Antibody variants against a ketosteroid isomerase-like protein

The starting design is an antibody Fv that sits mainly across the strands of a ketosteroid isomerase-like protein from Solirubrobacter. All structures and outcomes here are computed, not measured, and real binding may differ.

Target: MARPDYYGNPAGLTEEIETVRALYDAFERRDVDAMLAAISDDCELFLEGTARLAGRSEPYRGHAGLREYLADVERLWEELVLHATDYRAVPGSVIVMGHITGRREGLDVRRASVWTWKVTAGRATSVKAADLGDMA

Starting design: VH: QVQLVQSGAEVKKPGASVKVSCKASGYTINIHVDNWVRQAPGQGLEWMGWIATFIDAINYAQKVQGRVTMTADTSTSTAYMDLRSLRSDDTAVYYCARIVFIEDRPIMSVWGQGTTVTVSS VL: DIVMTQTPLSLSVTPGQPASISCKSSQSLVSSIGTTYLYWYLQKPGQPPQLLIYKVSNRASGVPDRFSGSGSGTDFTLKISRVEAEDVGIYYCMQDLQDPITFGQGTKVEIK

Predicted starting complex, target first:
């Protein structure tokens, strides 16, 4: 019988959520090695906010893609902080809701955000970010 | 402000199907989670499932698994719940309930007016 | 499934007097990130449920300050400091920590 952790068993949900939380913590520290250890070799990073600003039409991919993403973040943002405030695990995914704060071209940014992560065997295999708009 | 308006009351015979609609107005973005909750006469609230099209995710309550289909049409801002093989114990008021952000937290705070479904022979 | 148990199931209250409703969960409602997913709803006669309290103690917009929520872990309380006629209805606690989302049985509040 499948464990009910996709229907409510905290133990299974805790492992996937902890993997994702560690990625947010590592991003805050700009700990590239910790982030690389937490993603799969073929991880797809659909981070269209920064990708669009960078002029990219394709997702960032794998370890090289993560390094490119972090380089783009450093180049394009004076400050960028991801605030993961709520986690919900569903079958196959961890949904993170929260917001970003930052500064770009002298302007402060505060936008509601959602991230959808896929996690397999303790490593993220994809993330997709969606911008929910300005926070009031 | 988001408002949810549901389709009208239905009377059905056992074995039939019912499809309830839930149309959102006043909403400017497509990122949301729509729950379906029902309430049998004189009884409490029973969660049936949710749909989140923005992440291609659906989760159904075990009790209705296999008999329910939840869909959404983002072009019309309308969610649907289709319940098949109706039984008399499916008689209930059916609510759609939307998770909305309150201070960047996802909270089920907007409810439709309810749709009465009566299943009788 | 997380079972939500409310007590009492019915209250008859003199207007202006306090009311208190208990909700107990069969397991902790605290997530691995420290958030407690406990909510209170009021269903007035003939109406859908409406949100009163989110995340244990936060009043929803437009909810009078006579309503307060408290508790931790598995034990939660909704208090109405002075019950008014408009407070009549059925109060439900709900957890949204994990699927299935579950509700307490409801507490009917009446004016006597």
């Amino acid at each position: 019988m499948a464990r009910p952790d996709y229907y409510g068993n905290p133990a299974g949900l805790t492992e996937e959520i902890e993997t994702v939380r560690a990625l947010y913590d590592a991003f805050e520290r700009r700990d590239v090695d910790a982030m690389l250890a937490a993603i799969s070799d073929d991880c797809e990073l659909f981070l269209e906010g920064t990708a669009r600003l960078a002029g990219r039409s394709e997702p960032y991919r794998g370890h090289a893609g993560l390094r490119e993403y972090l380089a783009d973040v450093e180049r394009l943002w004076e400050e960028l902080v991801l605030h993961a405030t709520d986690y919900r695990a569903v079958p196959g995914s961890v949904i993170v809701m929260g917001h970003i704060t930052g500064r770009r071209e002298g302007l402060d940014v505060r936008r509601a955000s959602v991230w959808t992560w896929k996690v397999t065997a303790g490593r993220a295999t994809s993330v997709k970010a969606a911008d929910l708009g300005d926070m009031a | 402000q988001v408002q949810l308006v549901q389709s009208g009351a239905e009377v059905k015979k056992p074995g039939a199907s019912v499809k309830v609609s839930c149309k959102a107005s006043g909403y400017t973005i497509n990122i949301h989670v729509d729950n379906w909750v029902r309430q049998a006469p004189g009884q409490g609230l029973e969660w049936m499932g949710w749909i989140a099209t923005f992440i291609d995710a659906i989760n159904y309550a075990q009790k209705v698994q296999g008999r329910v289909t939840m869909t959404a049409d983002t072009s019309t801002s309308t969610a649907y719940m289709d319940l098949r093989s109706l039984r008399s114990d499916d008689t209930a008021v059916y609510y759609c309930a939307r998770i909305v952000f309150i201070e960047d937290r996802p909270i089920m705070s907007v409810w439709g007016q309810g749709t009465t479904v009566t299943v009788s022979s | 499934d997380i079972v939500m148990t409310q007590t009492p199931l019915s209250l008859s209250v003199t207007p202006g007097q306090p009311a208190s409703i208990s909700c107990k969960s069969s397991q902790s409602l605290v997530s691995s990130i420290g958030t407690t997913y406990l909510y209170w709803y009021l269903q007035k006669p003939g109406q859908p449920p409406q949100l009163l309290i989110y995340k244990v103690s936060n009043r929803a917009s437009g909810v009078p300050d006579r309503f307060s929520g408290s508790g931790s872990g598995t034990d939660f309380t909704l208090k109405i400091s002075r019950v008014e006629a408009e407070d009549v209805g059925i109060y439900y606690c709900m957890q949204d920590l994990q699927d299935p989302i579950t509700f307490g049985q409801g507490t009917k509040v009446e004016i006597k």

Numbering is sequential along each chain. Binder residues are marked heavy or light, and unmarked residues are the target's. Heavy Trp50, heavy Phe54, heavy Ile55 and heavy Phe101 cover a hydrophobic patch that includes Val90, Ile95, Met97 and Val114. Beside it, light Lys55 forms a salt bridge with Asp86, and light Asp96 another with Arg88. Each design is built on and compared with the template, the best design so far.

1. Heavy Asn59, in CDR-H2, grazes Tyr6 and Tyr7. Is binding worse or better with heavy Asn59His? Prediction: Neither, so the template stays. The histidine only brushes Asp5 and Tyr7, suggesting a peripheral position, although the pose shifts and heavy Asp104 loses its hydrogen bond to His99.

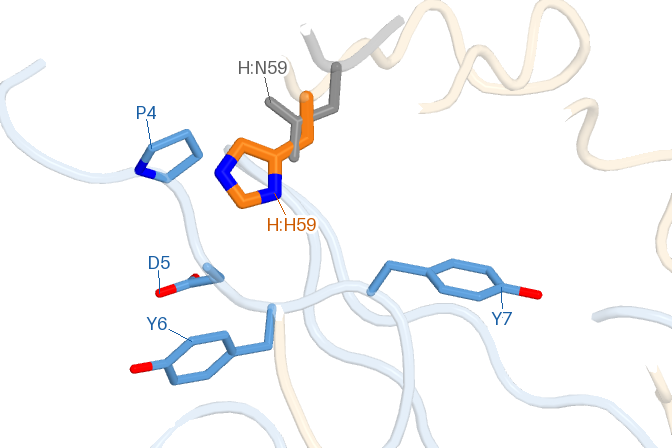
Heavy Asn59His, with the old side chain gray, the new one orange and target Asp5, Tyr6 and Tyr7 blue. Throughout, dashed lines are the polar contacts of just the one model drawn; only those that persist from model to model count as bonds in the text.

2. Heavy Asp104, in CDR-H3, hydrogen-bonds to His99 and touches Met135, while light Thr35, in CDR-L1, just reaches Thr85. Would heavy Asp104Tyr with light Thr35Asn strengthen the grip? Prediction: Yes, and this becomes the template. In a shifted pose, the tyrosine lies against Ala112 and Met135, and the asparagine hydrogen-bonds to the Thr85 backbone. Either the ring's packing or the amide's bond could be responsible.

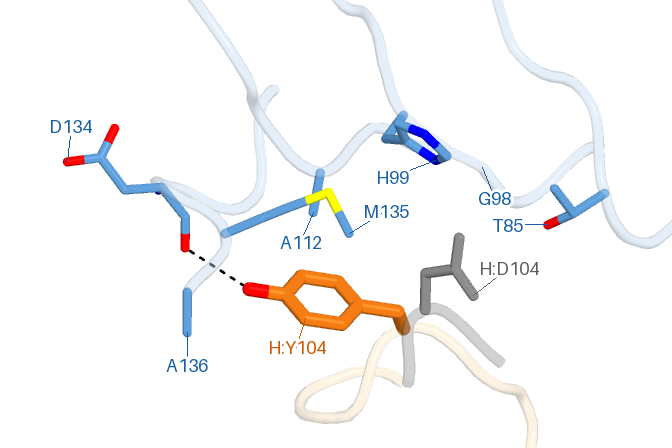
Heavy Asp104Tyr beside target His99, Ala112 and Met135.

3. Heavy Ile55, in CDR-H2, rests on Val90 and Ile95, and light Ile33, in CDR-L1, on Arg21, Asp86 and Tyr87. Heavy Ile55Phe with light Ile33Asp: keep or toss? Prediction: Toss; binding worsens. The pose moves, the phenylalanine meets Ile95, Val114 and Thr116, and the aspartate hydrogen-bonds to the Tyr87 backbone. The cost may lie in the ring's bulk or in placing negative charge near Asp86.

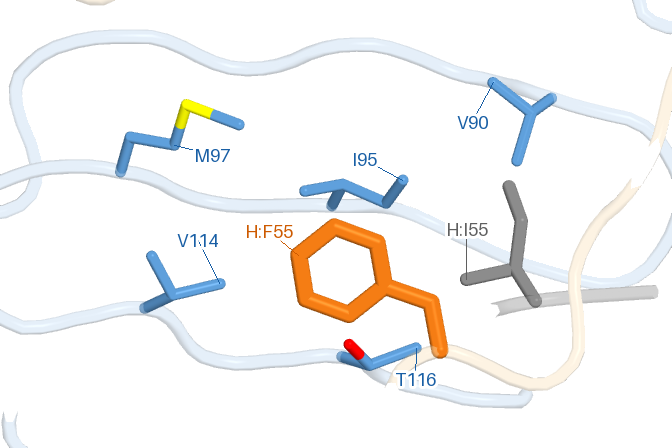
Heavy Ile55Phe with target Val90, Ile95, Val114 and Thr116.

4. Heavy Ile29, in CDR-H1, contacts Leu132, and light Asn35 bonds to the Thr85 backbone. Is a design with heavy Ile29Leu and light Asn35Arg at least as good as the template? Prediction: No, it falls short. No reliable pose emerges, so contacts cannot explain why. Arginine may be too long to keep the backbone bond, but either replacement could be at fault.

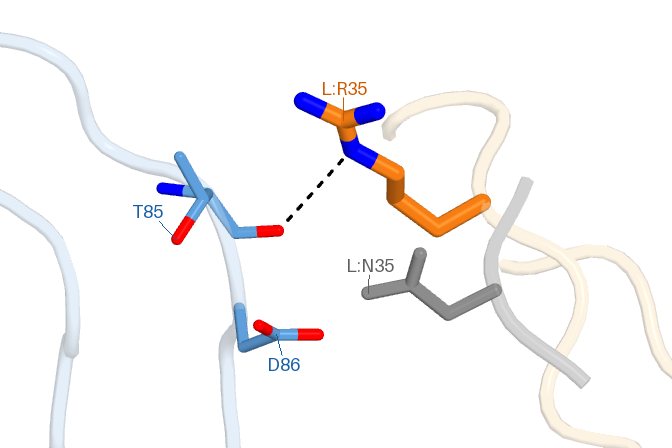
Light Asn35Arg with target Thr85 and Asp86.

5. Heavy Pro106, in CDR-H3, lies against Met97. If heavy Pro106Gln were made, would binding suffer? Prediction: No, it would improve, and the replacement is carried forward. The glutamine makes no lasting contact, but heavy Phe54 gains Thr116, heavy Phe101 gains Ile95 as heavy Ile55 leaves it, and heavy Glu103 hydrogen-bonds to Thr85. Removing proline's backbone constraint may let the loop settle better.

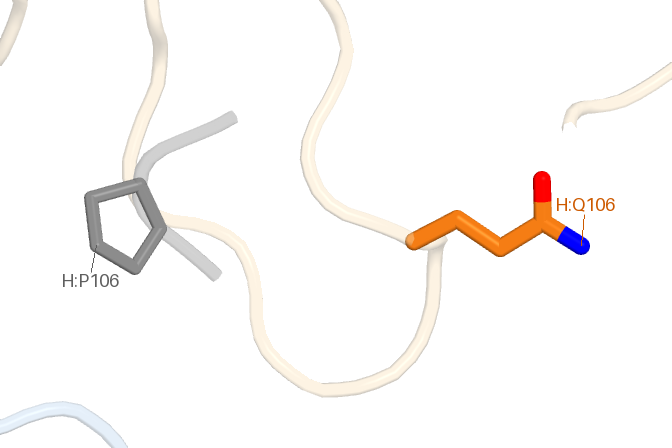
Heavy Pro106Gln, with the old binder laid onto the new pose.

6. Heavy Ala57, in CDR-H2, skims Arg3. Can heavy Ala57Gly be regarded as beneficial? Prediction: No, it is detrimental. The glycine holds no contact, heavy Phe101 leaves Ile95, and heavy Glu103 loses a hydrogen bond to His99, although some packing is gained elsewhere. Glycine may loosen a loop that presents hydrophobic side chains to the target.

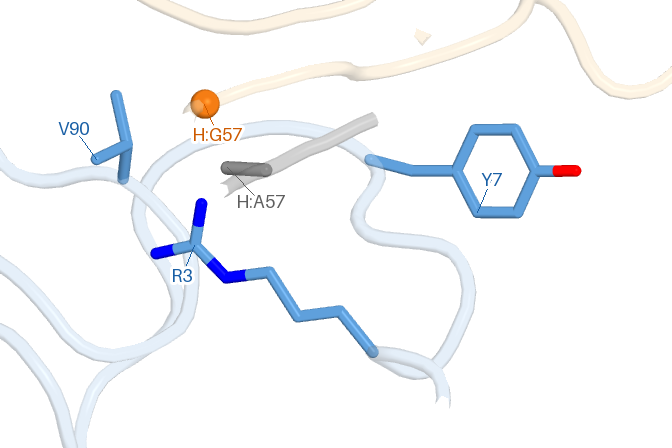
Heavy Ala57Gly near target Arg3, Tyr7 and Val90.

7. Heavy Ile58, in CDR-H2, has no consistent contact with the target. Is binding worse or better with heavy Ile58Lys? Prediction: About the same, and the template stands. The lysine finds no partner either, which probably explains why its charge is tolerated.

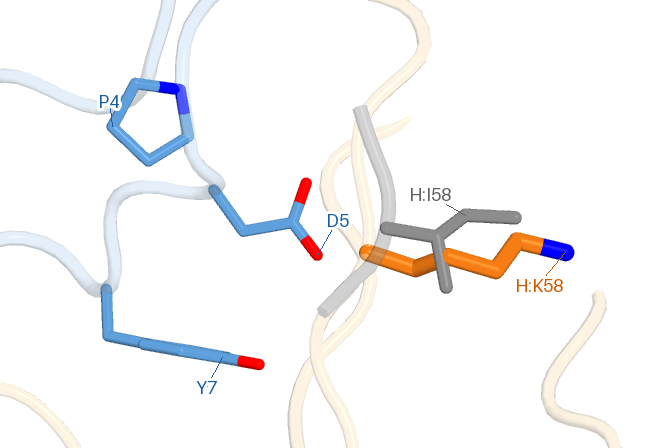
Heavy Ile58Lys with target Pro4, Asp5 and Tyr7.

8. Heavy Tyr104 leans on Met135. Would heavy Tyr104Pro tighten the hold on the target? Prediction: No, binding stays roughly where it was, and the tyrosine is retained. Proline also packs against Met135, suggesting that a small nonpolar ring serves as well as an aromatic one.

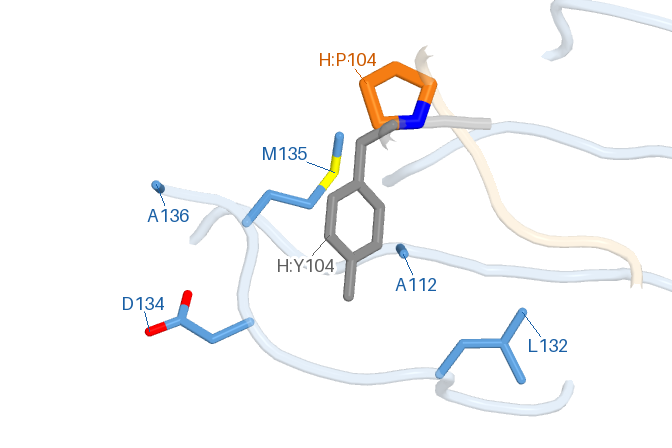
Heavy Tyr104Pro beside target Ala112, Leu132 and Met135.

9. Heavy Ile58 lacks a stable partner, while heavy Tyr104 touches Met135. Heavy Ile58Thr with heavy Tyr104Gly: keep or toss? Prediction: Toss; binding weakens. The threonine stays unengaged and the glycine scarcely reaches Met135. Lost packing or a floppier CDR-H3 seems likely, though neither replacement is tested alone.

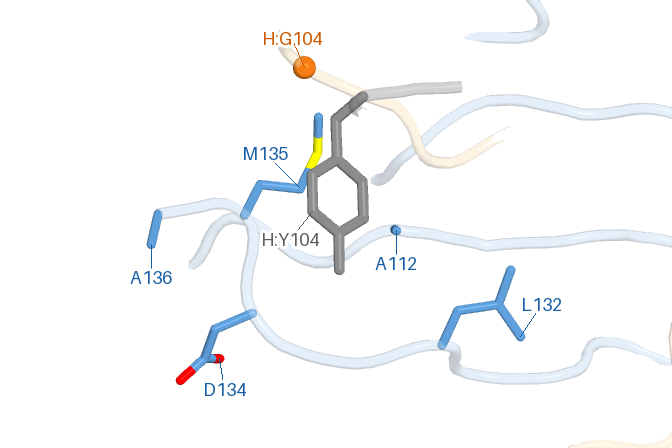
Heavy Tyr104Gly with target Ala112, Asp134 and Met135.

10. Heavy Ile55 sits on Val90, and heavy Tyr104 on Met135. Does heavy Ile55Phe with heavy Tyr104Gly at least match the template? Prediction: No, it falls far short. The phenylalanine meets Ile95 and Val114, the glycine grazes Ala112, and in the altered pose heavy Phe54 leaves Ile95 and Thr116. The new ring may displace its neighbour, adding to any cost of the glycine.

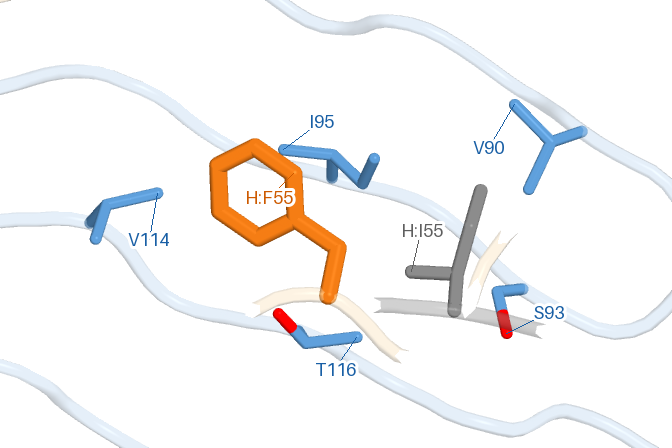
Heavy Ile55Phe among target Val90, Ile95 and Val114.

11. Heavy Arg105, in CDR-H3, makes no persistent contact. Would binding suffer with heavy Arg105Gly? Prediction: No, it would improve, giving a new template. The glycine only brushes Asp86 and Met97, but heavy Glu103 trades contacts with Thr85 for a salt bridge to Arg110, and heavy Gln106 meets Arg88. Shedding bulk and positive charge may help the loop approach these arginines.

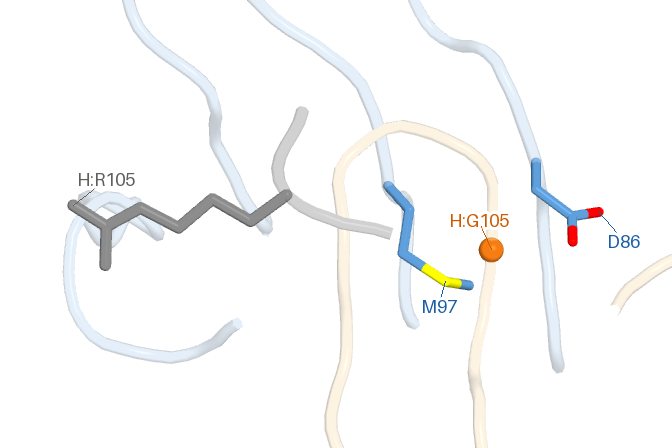
Heavy Arg105Gly near target Asp86 and Met97, with the old binder laid onto the new pose.

12. Heavy Tyr27, in CDR-H1, rests against Asp134. Does heavy Tyr27Lys benefit engagement of the target? Prediction: No, it is strongly detrimental. Despite the opposite charges, lysine forms no lasting contact with Asp134. Heavy Ile55 also loses Ser93 and heavy Phe101 loses Ile95, so the tyrosine ring may brace the wider interface.

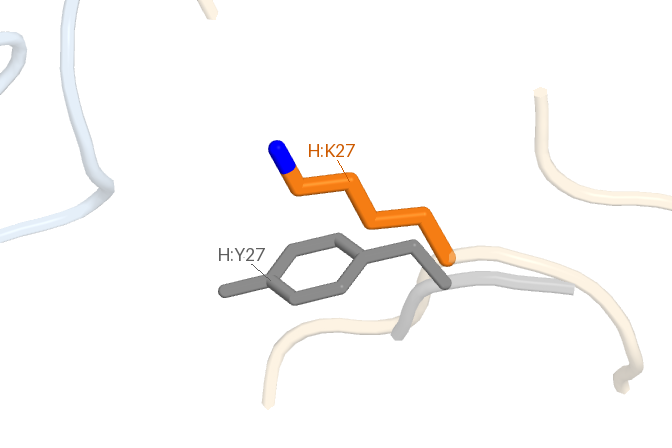
Heavy Tyr27Lys, with the old binder laid onto the new pose.

13. Heavy Ile55 now contacts Val90 and Ser93. Is binding worse or better with heavy Ile55Leu? Prediction: Neither, so isoleucine stays. Leucine packs against Ile95 instead, and an aliphatic side chain of equal size apparently suits this patch just as well.

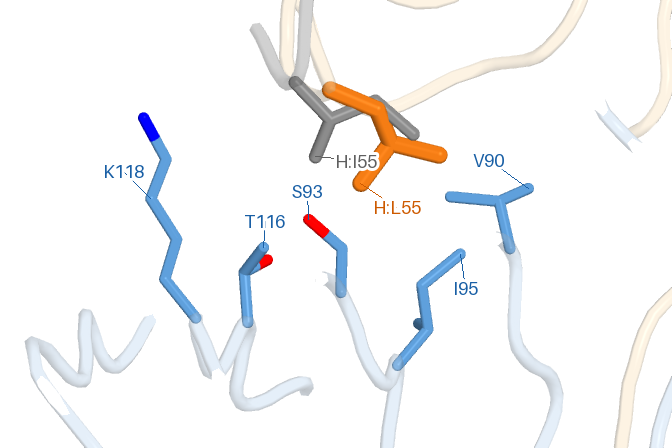
Heavy Ile55Leu with target Val90, Ser93 and Ile95.

14. With heavy Ile55 still against Val90 and Ser93, would heavy Ile55Trp strengthen the grip? Prediction: No, it weakens it. Tryptophan covers Val90 and Ile95 and hydrogen-bonds to Thr116, but the pose shifts, heavy Trp50 loses Val90, and heavy Phe54 loses Ile95 and Thr116. The large ring seems to gain its contacts at its neighbours' expense.

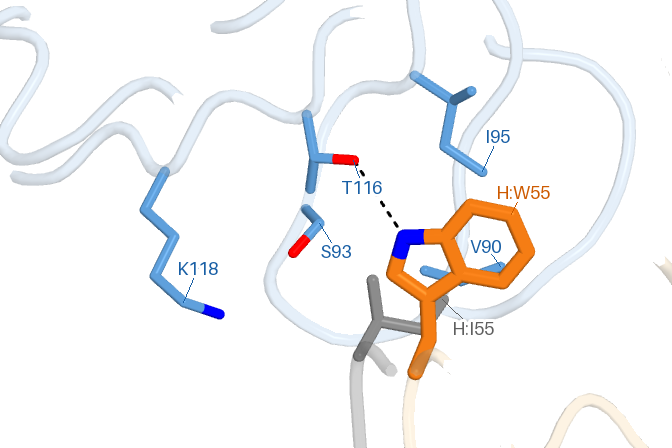
Heavy Ile55Trp beside target Val90, Ile95 and Thr116.

15. Light Asp96, in CDR-L3, holds Arg88 through a salt bridge and a hydrogen bond from its own backbone. Light Asp96Pro: keep or toss? Prediction: Toss; binding worsens greatly. The binder cannot be placed with confidence, so the cause is uncertain, but proline removes the charge and may distort the backbone.

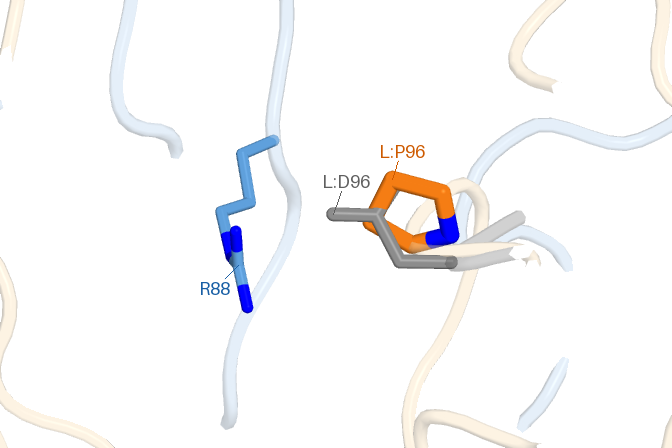
Light Asp96Pro with target Arg88.

The best overall is design 11, predicted to bind far better than the start, with a confidently modelled interface. It carries heavy Asp104Tyr, heavy Arg105Gly, heavy Pro106Gln and light Thr35Asn.

Final design: VH: QVQLVQSGAEVKKPGASVKVSCKASGYTINIHVDNWVRQAPGQGLEWMGWIATFIDAINYAQKVQGRVTMTADTSTSTAYMDLRSLRSDDTAVYYCARIVFIEYGQIMSVWGQGTTVTVSS VL: DIVMTQTPLSLSVTPGQPASISCKSSQSLVSSIGNTYLYWYLQKPGQPPQLLIYKVSNRASGVPDRFSGSGSGTDFTLKISRVEAEDVGIYYCMQDLQDPITFGQGTKVEIK

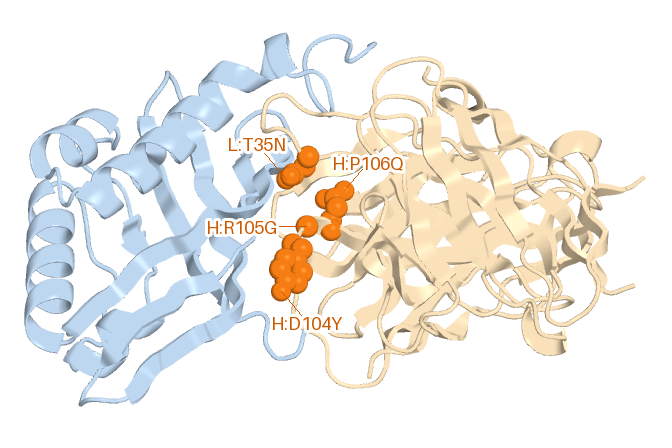
The final complex, with the target pale blue, the binder pale orange and side chains that differ from the start as orange spheres.

What does this target want from a binder? The predictions favor aromatic cover of its hydrophobic strands, with heavy Trp50 on Val90, heavy Phe54 on Ile95 and heavy Phe101 on Ile95 and Met97. Beside them, heavy position 55 does best with isoleucine or leucine, and heavy position 27 prefers tyrosine to lysine against Asp134.

Along the polar stretch, the favored design pairs light Asp96 with Arg88, light Lys55 and light Tyr37 with Asp86, and light Asn35 with the Thr85 backbone. In CDR-H3, the predictions favor heavy Gly105 and heavy Gln106, probably for a loop shape that brings heavy Glu103 to Arg110. Heavy position 104 accepts tyrosine or proline.

They argue against proline at light position 96, glycine at heavy position 57 and tryptophan at heavy position 55. Heavy Phe55, heavy Gly104, heavy Leu29, light Asp33 and light Arg35 also look unfavorable, though each appears only alongside another replacement.